The target was a RidA family protein from Rhizobium mongolense.

Target sequence: MRMHTRRNPSGNEPATYSQGIEVLGGGRTLYISGQIGVDEVGNILPGIAAQSDAVFINLQAVLKEAGMTFENLVKTTVFLTNRDDFPTFAEIRKAHLEHAKPSSTLVIVSGLVRPDLLVEVEGVAVASS

Starting minibinder sequence: MSAAEKEALYNRYSMEVAEFVAELQEKGLDPLTRSEFSELYRLIEEAVEAAEVSPAAEARGMRRARRYRERLLREREEEARRR

The predicted pose of the binder on its target:
Amino acid sequence: MRMHTRRNPSGNEPATYSQGIEVLGGGRTLYISGQIGVDEVGNILPGIAAQSDAVFINLQAVLKEAGMTFENLVKTTVFLTNRDDFPTFAEIRKAHLEHAKPSSTLVIVSGLVRPDLLVEVEGVAVASS
Amino acid sequence: MSAAEKEALYNRYSMEVAEFVAELQEKGLDPLTRSEFSELYRLIEEAVEAAEVSPAAEARGMRRARRYRERLLREREEEARRR
């Protein structure tokens, strides 16, 4: 059973996120630390496409640890360091999250903890049990 | 090749990984693990570096990456039939 319902105004249903998500009751809530574009051994991958893929693979791994999937995501917050990277990030996000459609915030920031990090994504997920 | 040209190759081949992720989701198959993703990307990095040598070396590198992806798909399809 889903613990959340997508709430989009009529005629305003984005392809890769929801305008709002209502959480309907008690259950489990997972707060997911910002994931960055590193491989399984911690090396920062080159370029926005590789880092974006890695971010979503890393998010998925945290979700799996909680017995959850991307369908459980209700919120993501995206930090990009370069506005020109948005189209590439958005295409890769769509491939990973299109089915899930969490509510989302994306901002351009002056930098992340390391200068070669281009993207970071944090999230919130919910499940019935 | 220039840094911009290498980045464009990485981006192009990264889209193939994203497309594979979408295929797994559409088929209801197990998602990529971190280890599998890392190996796919290692092979892509080898192919992009091989492009400095020749288009043929690049193509051989990408064939290895695509063969690994095909194996991952076959394994998942076989597992799904057993469930």
């Amino acid at each position: 059973m889903r613990m959340h319902t997508r709430r989009n105004p009529s005629g305003n249903e984005p392809a890769t996120y929801s305008q709002g998500i209502e959480v309907l009751g008690g259950g489990r809530t997972l707060y997911i630390s910002g994931q960055i574009g590193v491989d399984e051994v911690g090396n920062i991958l080159p370029g926005i496409a590789a880092q974006s893929d890695a971010v979503f693979i890393n998010l998925q791994a945290v979700l799996k640890e909680a017995g959850m999937t991307f369908e459980n995501l209700v919120k993501t917050t995206v930090f990009l360091t370069n506005r020109d990277d948005f189209p590439t990030f958005a295409e890769i996000r769509k491939a990973h999250l299109e089915h899930a459609k969490p509510s989302s915030t994306l901002v351009i920031v002056s930098g992340l903890v390391r200068p070669d990090l281009l993207v970071e994504v944090e999230g919130v997920a919910v499940a019935s049990s | 090749m220039s840094a911009a040209e290498k980045e464009a190759l990485y981006n192009r081949y990264s889209m193939e990984v994203a497309e594979f992720v979408a295929e797994l989701q559409e088929k209801g198959l197990d998602p990529l693990t971190r280890s599998e993703f890392s190996e796919l990307y290692r092979l892509i990095e080898e192919a992009v570096e091989a492009a400095e040598v020749s288009p043929a070396a690049e193509a051989r590198g990408m064939r290895r990456a695509r063969r690994y992806r095909e194996r991952l798909l076959r394994e998942r399809e076989e597992e799904a039939r057993r469930r």

Every structure and binding outcome described here was computed, and none was measured.

The first candidate made the substitutions S14D and V17A in the binder's first helix, where S14 rested on target A49 and V17 grazed target D53. The bottom line was much poorer predicted binding than for the starting design, which remained the parent. No reliable placement emerged, possibly because the new carboxylate was repelled by target D53.

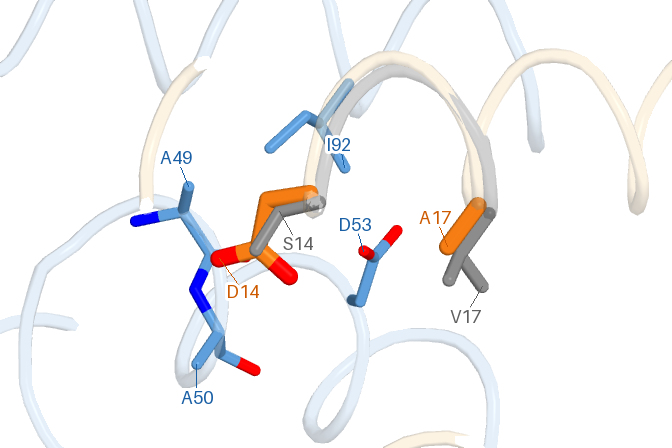
S14D and V17A overlaid on the parent's pose, with old side chains gray, new ones orange, and target A49, A50, D53 and I92 blue. Only one of the repeated predictions is pictured each time, with dashes for its possible hydrogen bonds; a bond that most other predictions lack is treated as absent in the text.

E26R in the first helix and R69M in the third replaced residues with no persistent target contact. Under these substitutions, the interface was predicted to become stronger, and the candidate became the parent. R26 just reached target E98, while M69 stayed clear. Reversing a negative charge near that glutamate plausibly helped, although neither change was tested alone.

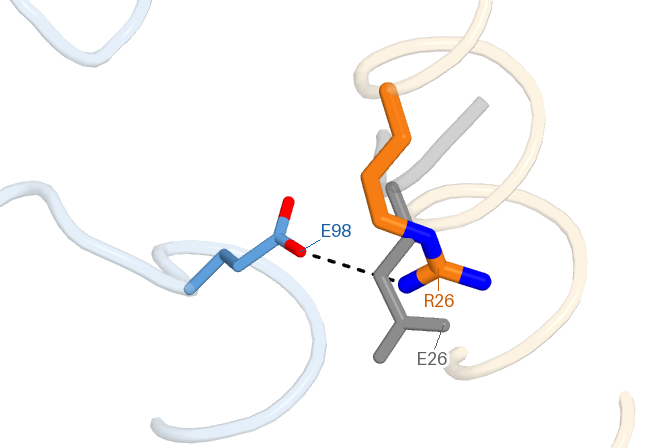
E26R beside target E98.

Y10R, S14T, M15L and A22G ran along the first helix. The old residues met, respectively, target P46, A49, the E91/I92 pair and, faintly, A95 and E98. Relative to the parent, the set seemed to disfavor complex formation in the model and was dropped. The new residues kept nearly the same partners, so contacts did not explain the loss. Removing an aromatic ring from against a proline may have contributed.

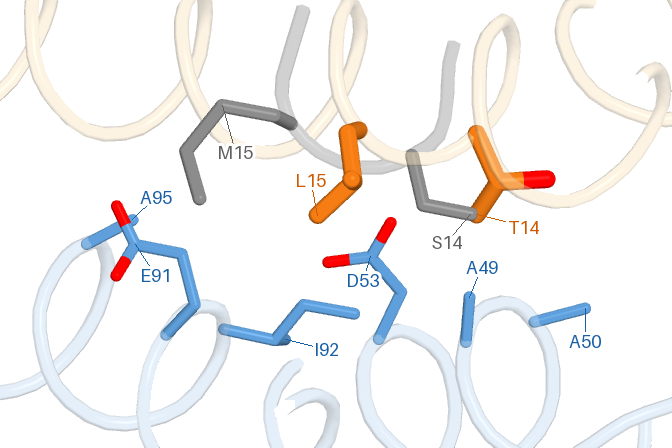
S14T and M15L among target A49, A50, E91 and I92.

The next candidate combined E7K, N11L, A22D and S38E. The first three positions lightly touched target I48, A49 and A95/E98, respectively, while S38 hydrogen-bonded to the backbone of target E40. The predicted result was far poorer binding, with no dependable docking arrangement. Carboxylates at binder positions 22 and 38 would have faced target glutamates, making repulsion a reasonable suspect.

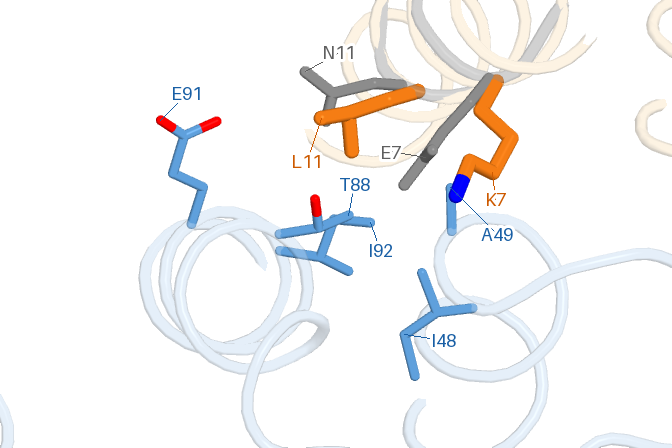
N11L and E7K overlaid on the parent's pose near target I48, A49 and T88.

S14T, V21A, A22G and Q25S came together. In the parent, S14 lay against target A49, A22 skimmed target A95 and E98, and target H96 received both packing from V21 and a backbone hydrogen bond from Q25. With these changes, the modelled interface became neither stronger nor weaker, and the parent was kept. T14 reached target A50 as well as A49, whereas the three shortened residues made only glancing contacts. Gains and losses may have cancelled.

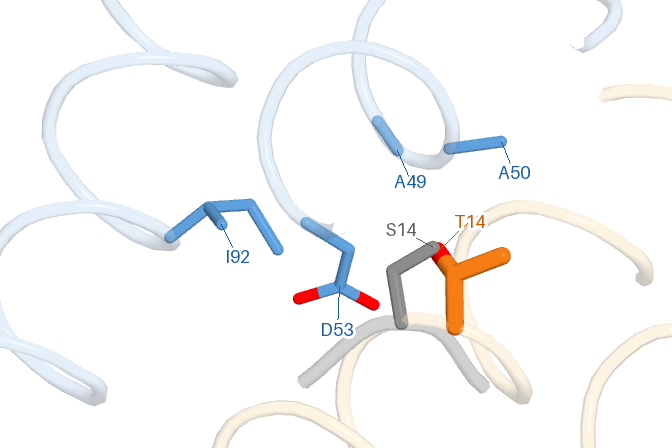
S14T with target A49, A50, D53 and I92.

S14N and M15W enlarged the serine on target A49 and the methionine on target E91 and I92. Compared with the parent, the pair was predicted to disfavor complex formation strongly. Both retained their partners and N14 added target A50, but binder Y41 lost its hydrogen bond to target D53 and gained contact with target P46. The extra bulk may have disturbed the seating of the neighboring helix.

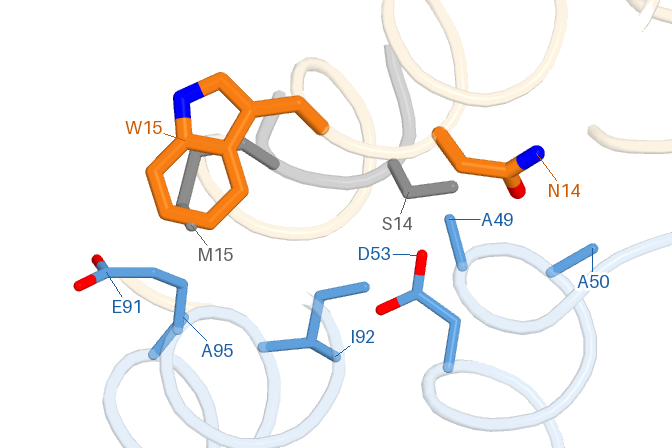
S14N and M15W facing target A49, A50, E91 and I92.

P31D and T33S altered the loop between the first two helices, where P31 leaned on target Q60 and T33 brushed target I57. On balance, predicted binding was poorer. Both contacts survived and offered no explanation, though replacing the conformationally restricted proline could have made the loop costlier to order.

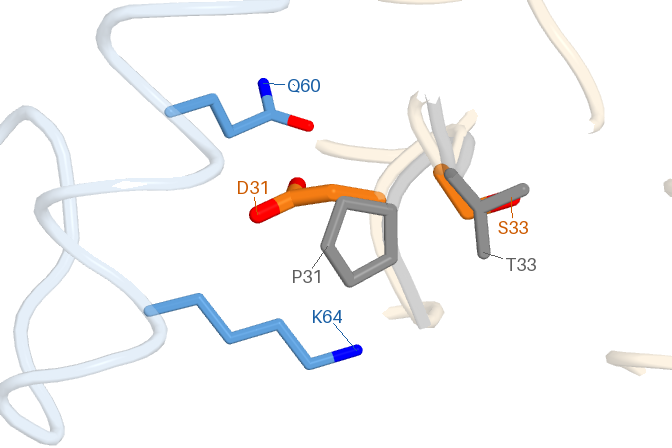
P31D and T33S near target Q60 and K64.

P31E changed the same proline on target Q60, this time with F37E in the second helix. The phenylalanine had nestled among target L45, D53, A54 and I57. Under this pair, the interface was expected to become far weaker. The binder could not be placed with confidence, probably because a charge had replaced a ring in a largely nonpolar site bordered by an aspartate.

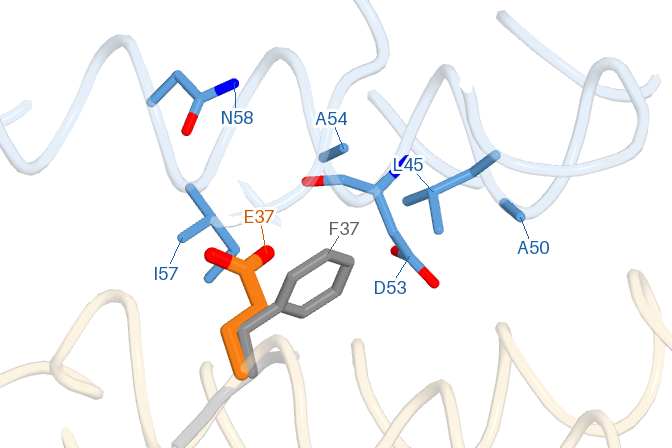
F37E overlaid on the parent's pose among target L45, D53, A54 and I57.

S14R and S35F replaced two serines, one against target A49 and the other at the fringe of target E40. Relative to the parent, they appeared to disfavor the modelled complex heavily. No convincing bound arrangement was found. Arginine may have been too long for the space at position 14, although the phenylalanine could have shared the blame.

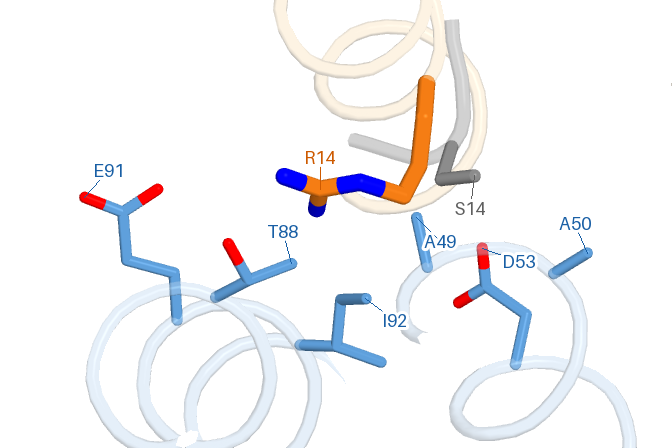
S14R with target A49, D53, E91 and I92.

Y10F removed the hydroxyl from the ring lying on target P46, and E45M replaced a second-helix residue without a regular partner. The bottom line was essentially unchanged predicted binding, so neither was retained. F10 still covered the proline and M45 found no lasting contact, suggesting that the hydroxyl contributed little.

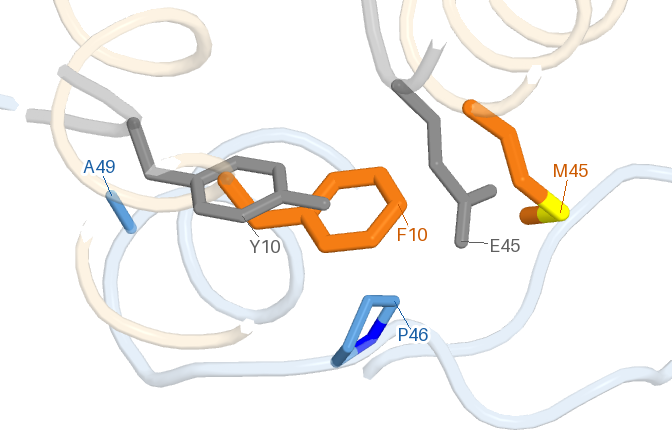
Y10F and E45M near target P46 and A49.

V17P, V21P and F37R replaced the valines against target D53 and H96 and the ring in the target's L45/D53/A54/I57 patch. Under these substitutions, the computed interface became much weaker, and no trustworthy complex was obtained. Prolines lack the backbone NH needed for helical hydrogen bonding and probably distorted the first helix, while arginine brought charge to a mostly hydrophobic site.

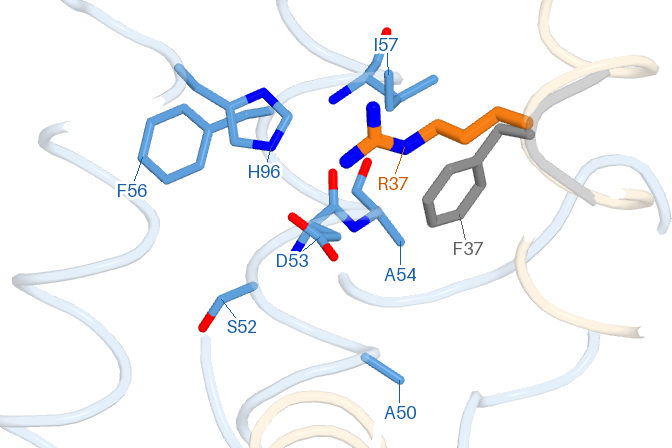
F37R overlaid on the parent's pose near target D53, A54 and I57.

S14V and M15Y revisited the positions facing target A49 and E91/I92. Set against the parent, this candidate was predicted to form the complex far less readily. It had no well-defined binding geometry. As with the earlier tryptophan, a rigid aromatic at position 15 may have fitted badly, but both candidates had also changed position 14.

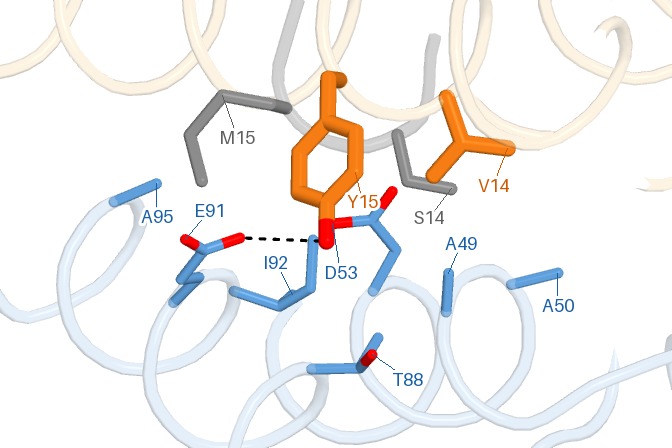
S14V and M15Y beside target A49, A50, E91 and I92.

E7Q neutralized a glutamate that skirted target I48, and S38T added a methyl group to the serine bonded to the backbone of target E40. The net prediction was improved binding, and both were carried forward. T38 kept the hydrogen bond while fitting against target D39 and E40, and Q7 lay loosely by target G47 and I48. Elsewhere, binder A18 and Q25 gained contacts with target H96 and F70, respectively, and binder R34 bonded to the backbone of target D39. Threonine plausibly seated the second helix more snugly on this target loop, though its effect was not isolated.

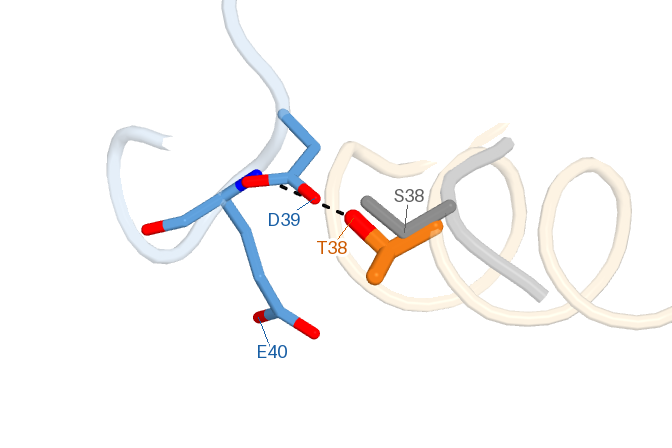
S38T against target D39 and E40.

N11D, A18Q, F37Y and T38V altered residues that met, in order, target A49, H96, the patch around A54, and D39/E40. With all four in place, the interface was predicted to weaken greatly. The binder found no settled position. Valine lacked threonine's hydrogen-bonding hydroxyl, and the larger residues at 18 and 37 may have crowded their sites.

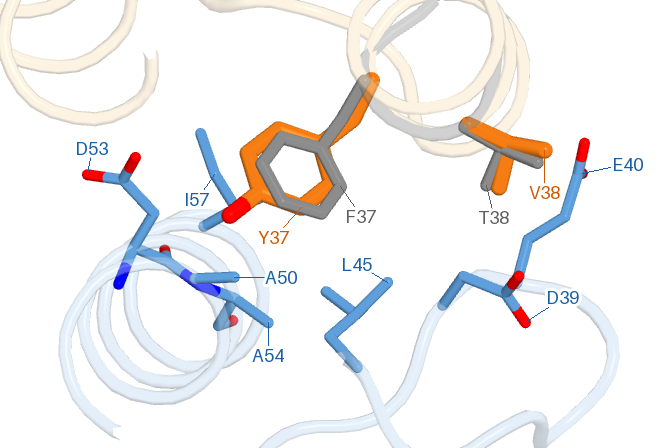
F37Y and T38V overlaid on the parent's pose near target D39, E40, L45 and A54.

Another candidate carried M15L, Q25N, D30E and Y41Q. M15 had contacted target E91, Q25 had engaged target F70 and the H96 backbone, and D30 in the loop had scarcely reached target K64. Y41 had rested on target A50 and bonded to target D53. Relative to the parent, the set seemed to favor complex formation in the model, and it became the new parent. L15 kept its partner, N25 hydrogen-bonded to target Q60, E30 formed a salt bridge with target K64, and Q41 settled on target L45. Binder E45 also met target P46, while binder S35 lost a hydrogen bond to target E40. Glutamate's extra methylene probably brought the lysine within reach, but credit could not be divided among the four.

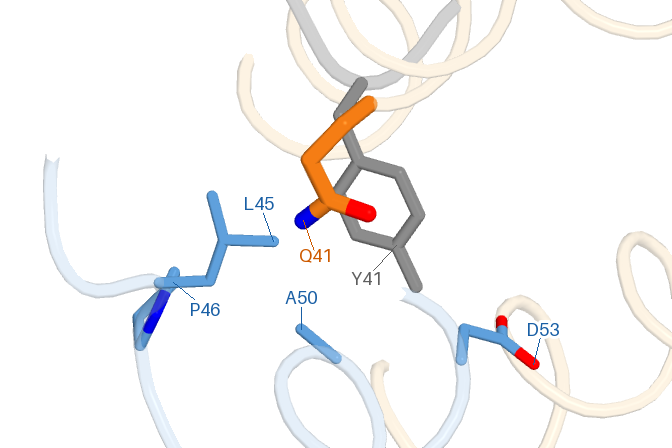
Y41Q with target L45, P46, A50 and D53.

E19R, V21A and S35R changed a glutamate with no stable partner, the valine on target H96 and the serine at the edge of target E40. The bottom line was improved predicted binding, and all three were adopted. R35 lay along target E40 and formed a salt bridge with it, whereas R19 only brushed target A95, and A21 target I57 and H96. Binder L15 gained contact with target I92, and the backbone of binder L32 bonded to target Q60. A better charge match with the acidic surface was a likely contributor.

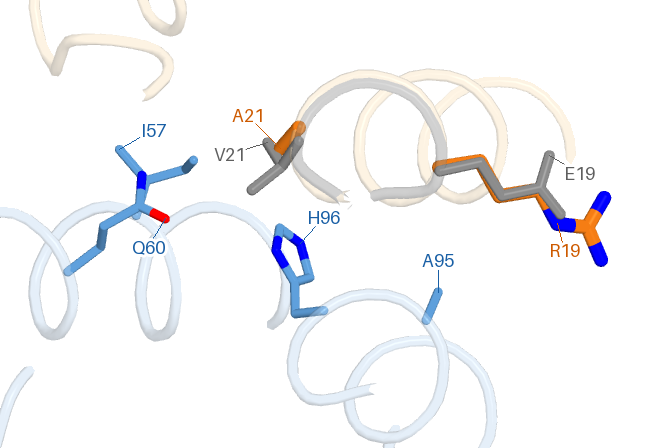
V21A and E19R near target I57, Q60, A95 and H96.

A22G and Q41M replaced the alanine against target E98 and the glutamine against target L45. Under this pair, the interface was computed to be about as strong as before, and the parent stood. M41 preserved its contact, while G22 sat more loosely. Among other shifts, binder R19 gained a salt bridge to target E91 and binder L32 lost its bond to target Q60, changes that may have offset one another.

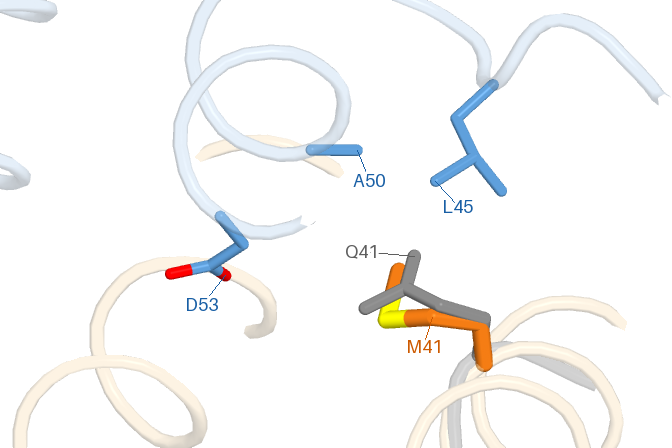
Q41M beside target L45, A50 and D53.

R26Y, R35K, F37W and E45D replaced two arginines salt-bridged to target E98 and E40, the ring between target L45 and I57, and the glutamate on target P46. Compared with the parent, they were predicted to disfavor complex formation sharply. The binder adopted a different pose, with W37 on target P46, A49, A50 and D53, Y26 on target A95, and K35 and D45 disengaged. The indole may have been too large for the original site, and both salt bridges were gone.

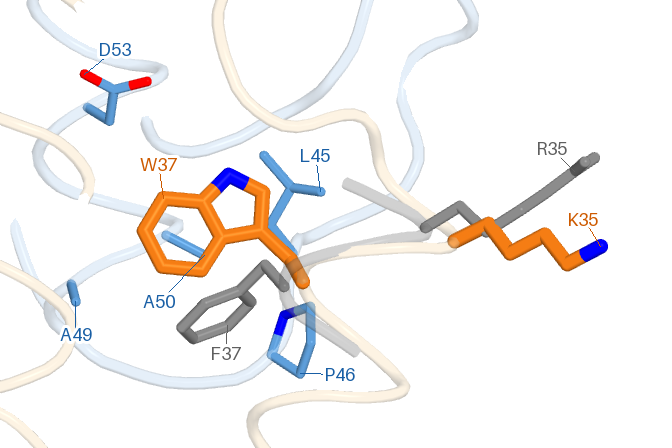
F37W and R35K, with the parent overlaid on the new pose, near target L45, P46, A49, A50 and D53.

L15N and A18W changed the leucine on target E91 and I92 and the alanine on target H96. The overall prediction was much poorer binding. W18 spread over target D53, E91, I92 and A95, while N15 merely grazed target A49. Binder Q7 and Y10 gained contacts, but binder N11 and S14 lost their packing against target A49, and S14 its bond to the target A50 backbone. The tryptophan probably wedged the helix out of its close fit, compounding the loss of leucine's nonpolar surface.

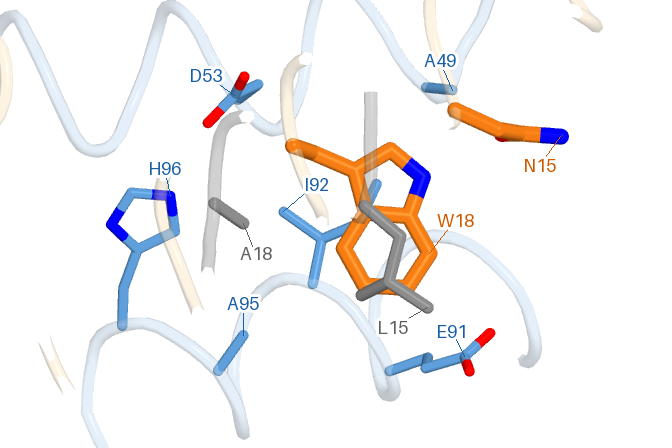
A18W and L15N among target A49, D53, E91, I92, A95 and H96.

The best design was therefore the parent established by E19R, V21A and S35R, which also carried E7Q, M15L, Q25N, E26R, D30E, S38T, Y41Q and R69M. Its interface was confidently modelled, and its predicted binding was far better than that of the starting design.

Final sequence: MSAAEKQALYNRYSLEVARFAAELNRKGLEPLTRREFTELQRLIEEAVEAAEVSPAAEARGMRRARRYMERLLREREEEARRR

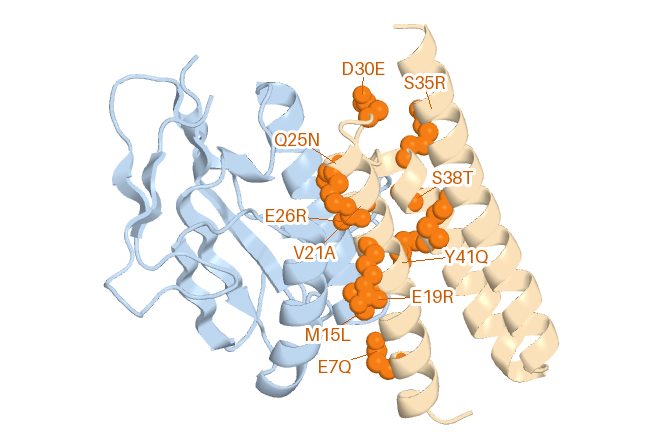
The whole final complex, with the target pale blue, the binder pale orange, and side chains that differ from the start as orange spheres.

The predictions favored a binder that laid two helices and their connecting loop against this target, with phenylalanine at position 37 among target L45, D53, A54 and I57. Along the first helix, they favored an aromatic ring at 10 against target P46, a small hydroxyl-bearing residue at 14 beside target A49, leucine or methionine at 15 against target E91 and I92, and alanine at 18 next to target H96.

Around this core, the preferred designs offered complementary polar groups: arginines at 26 and 35 for target E98 and E40, glutamate at 30 for target K64, and asparagine at 25 for target Q60. They kept proline at 31 in the loop, and used arginine at 34 and threonine at 38 to bond to the backbone of target D39 and E40. Because substitutions always came in groups, each preference remained an inference. With that caution, the predictions argued against charged or larger residues at 37, bulky ones at 14, 15 and 18, prolines within the first helix, and new carboxylates facing the target's acidic residues.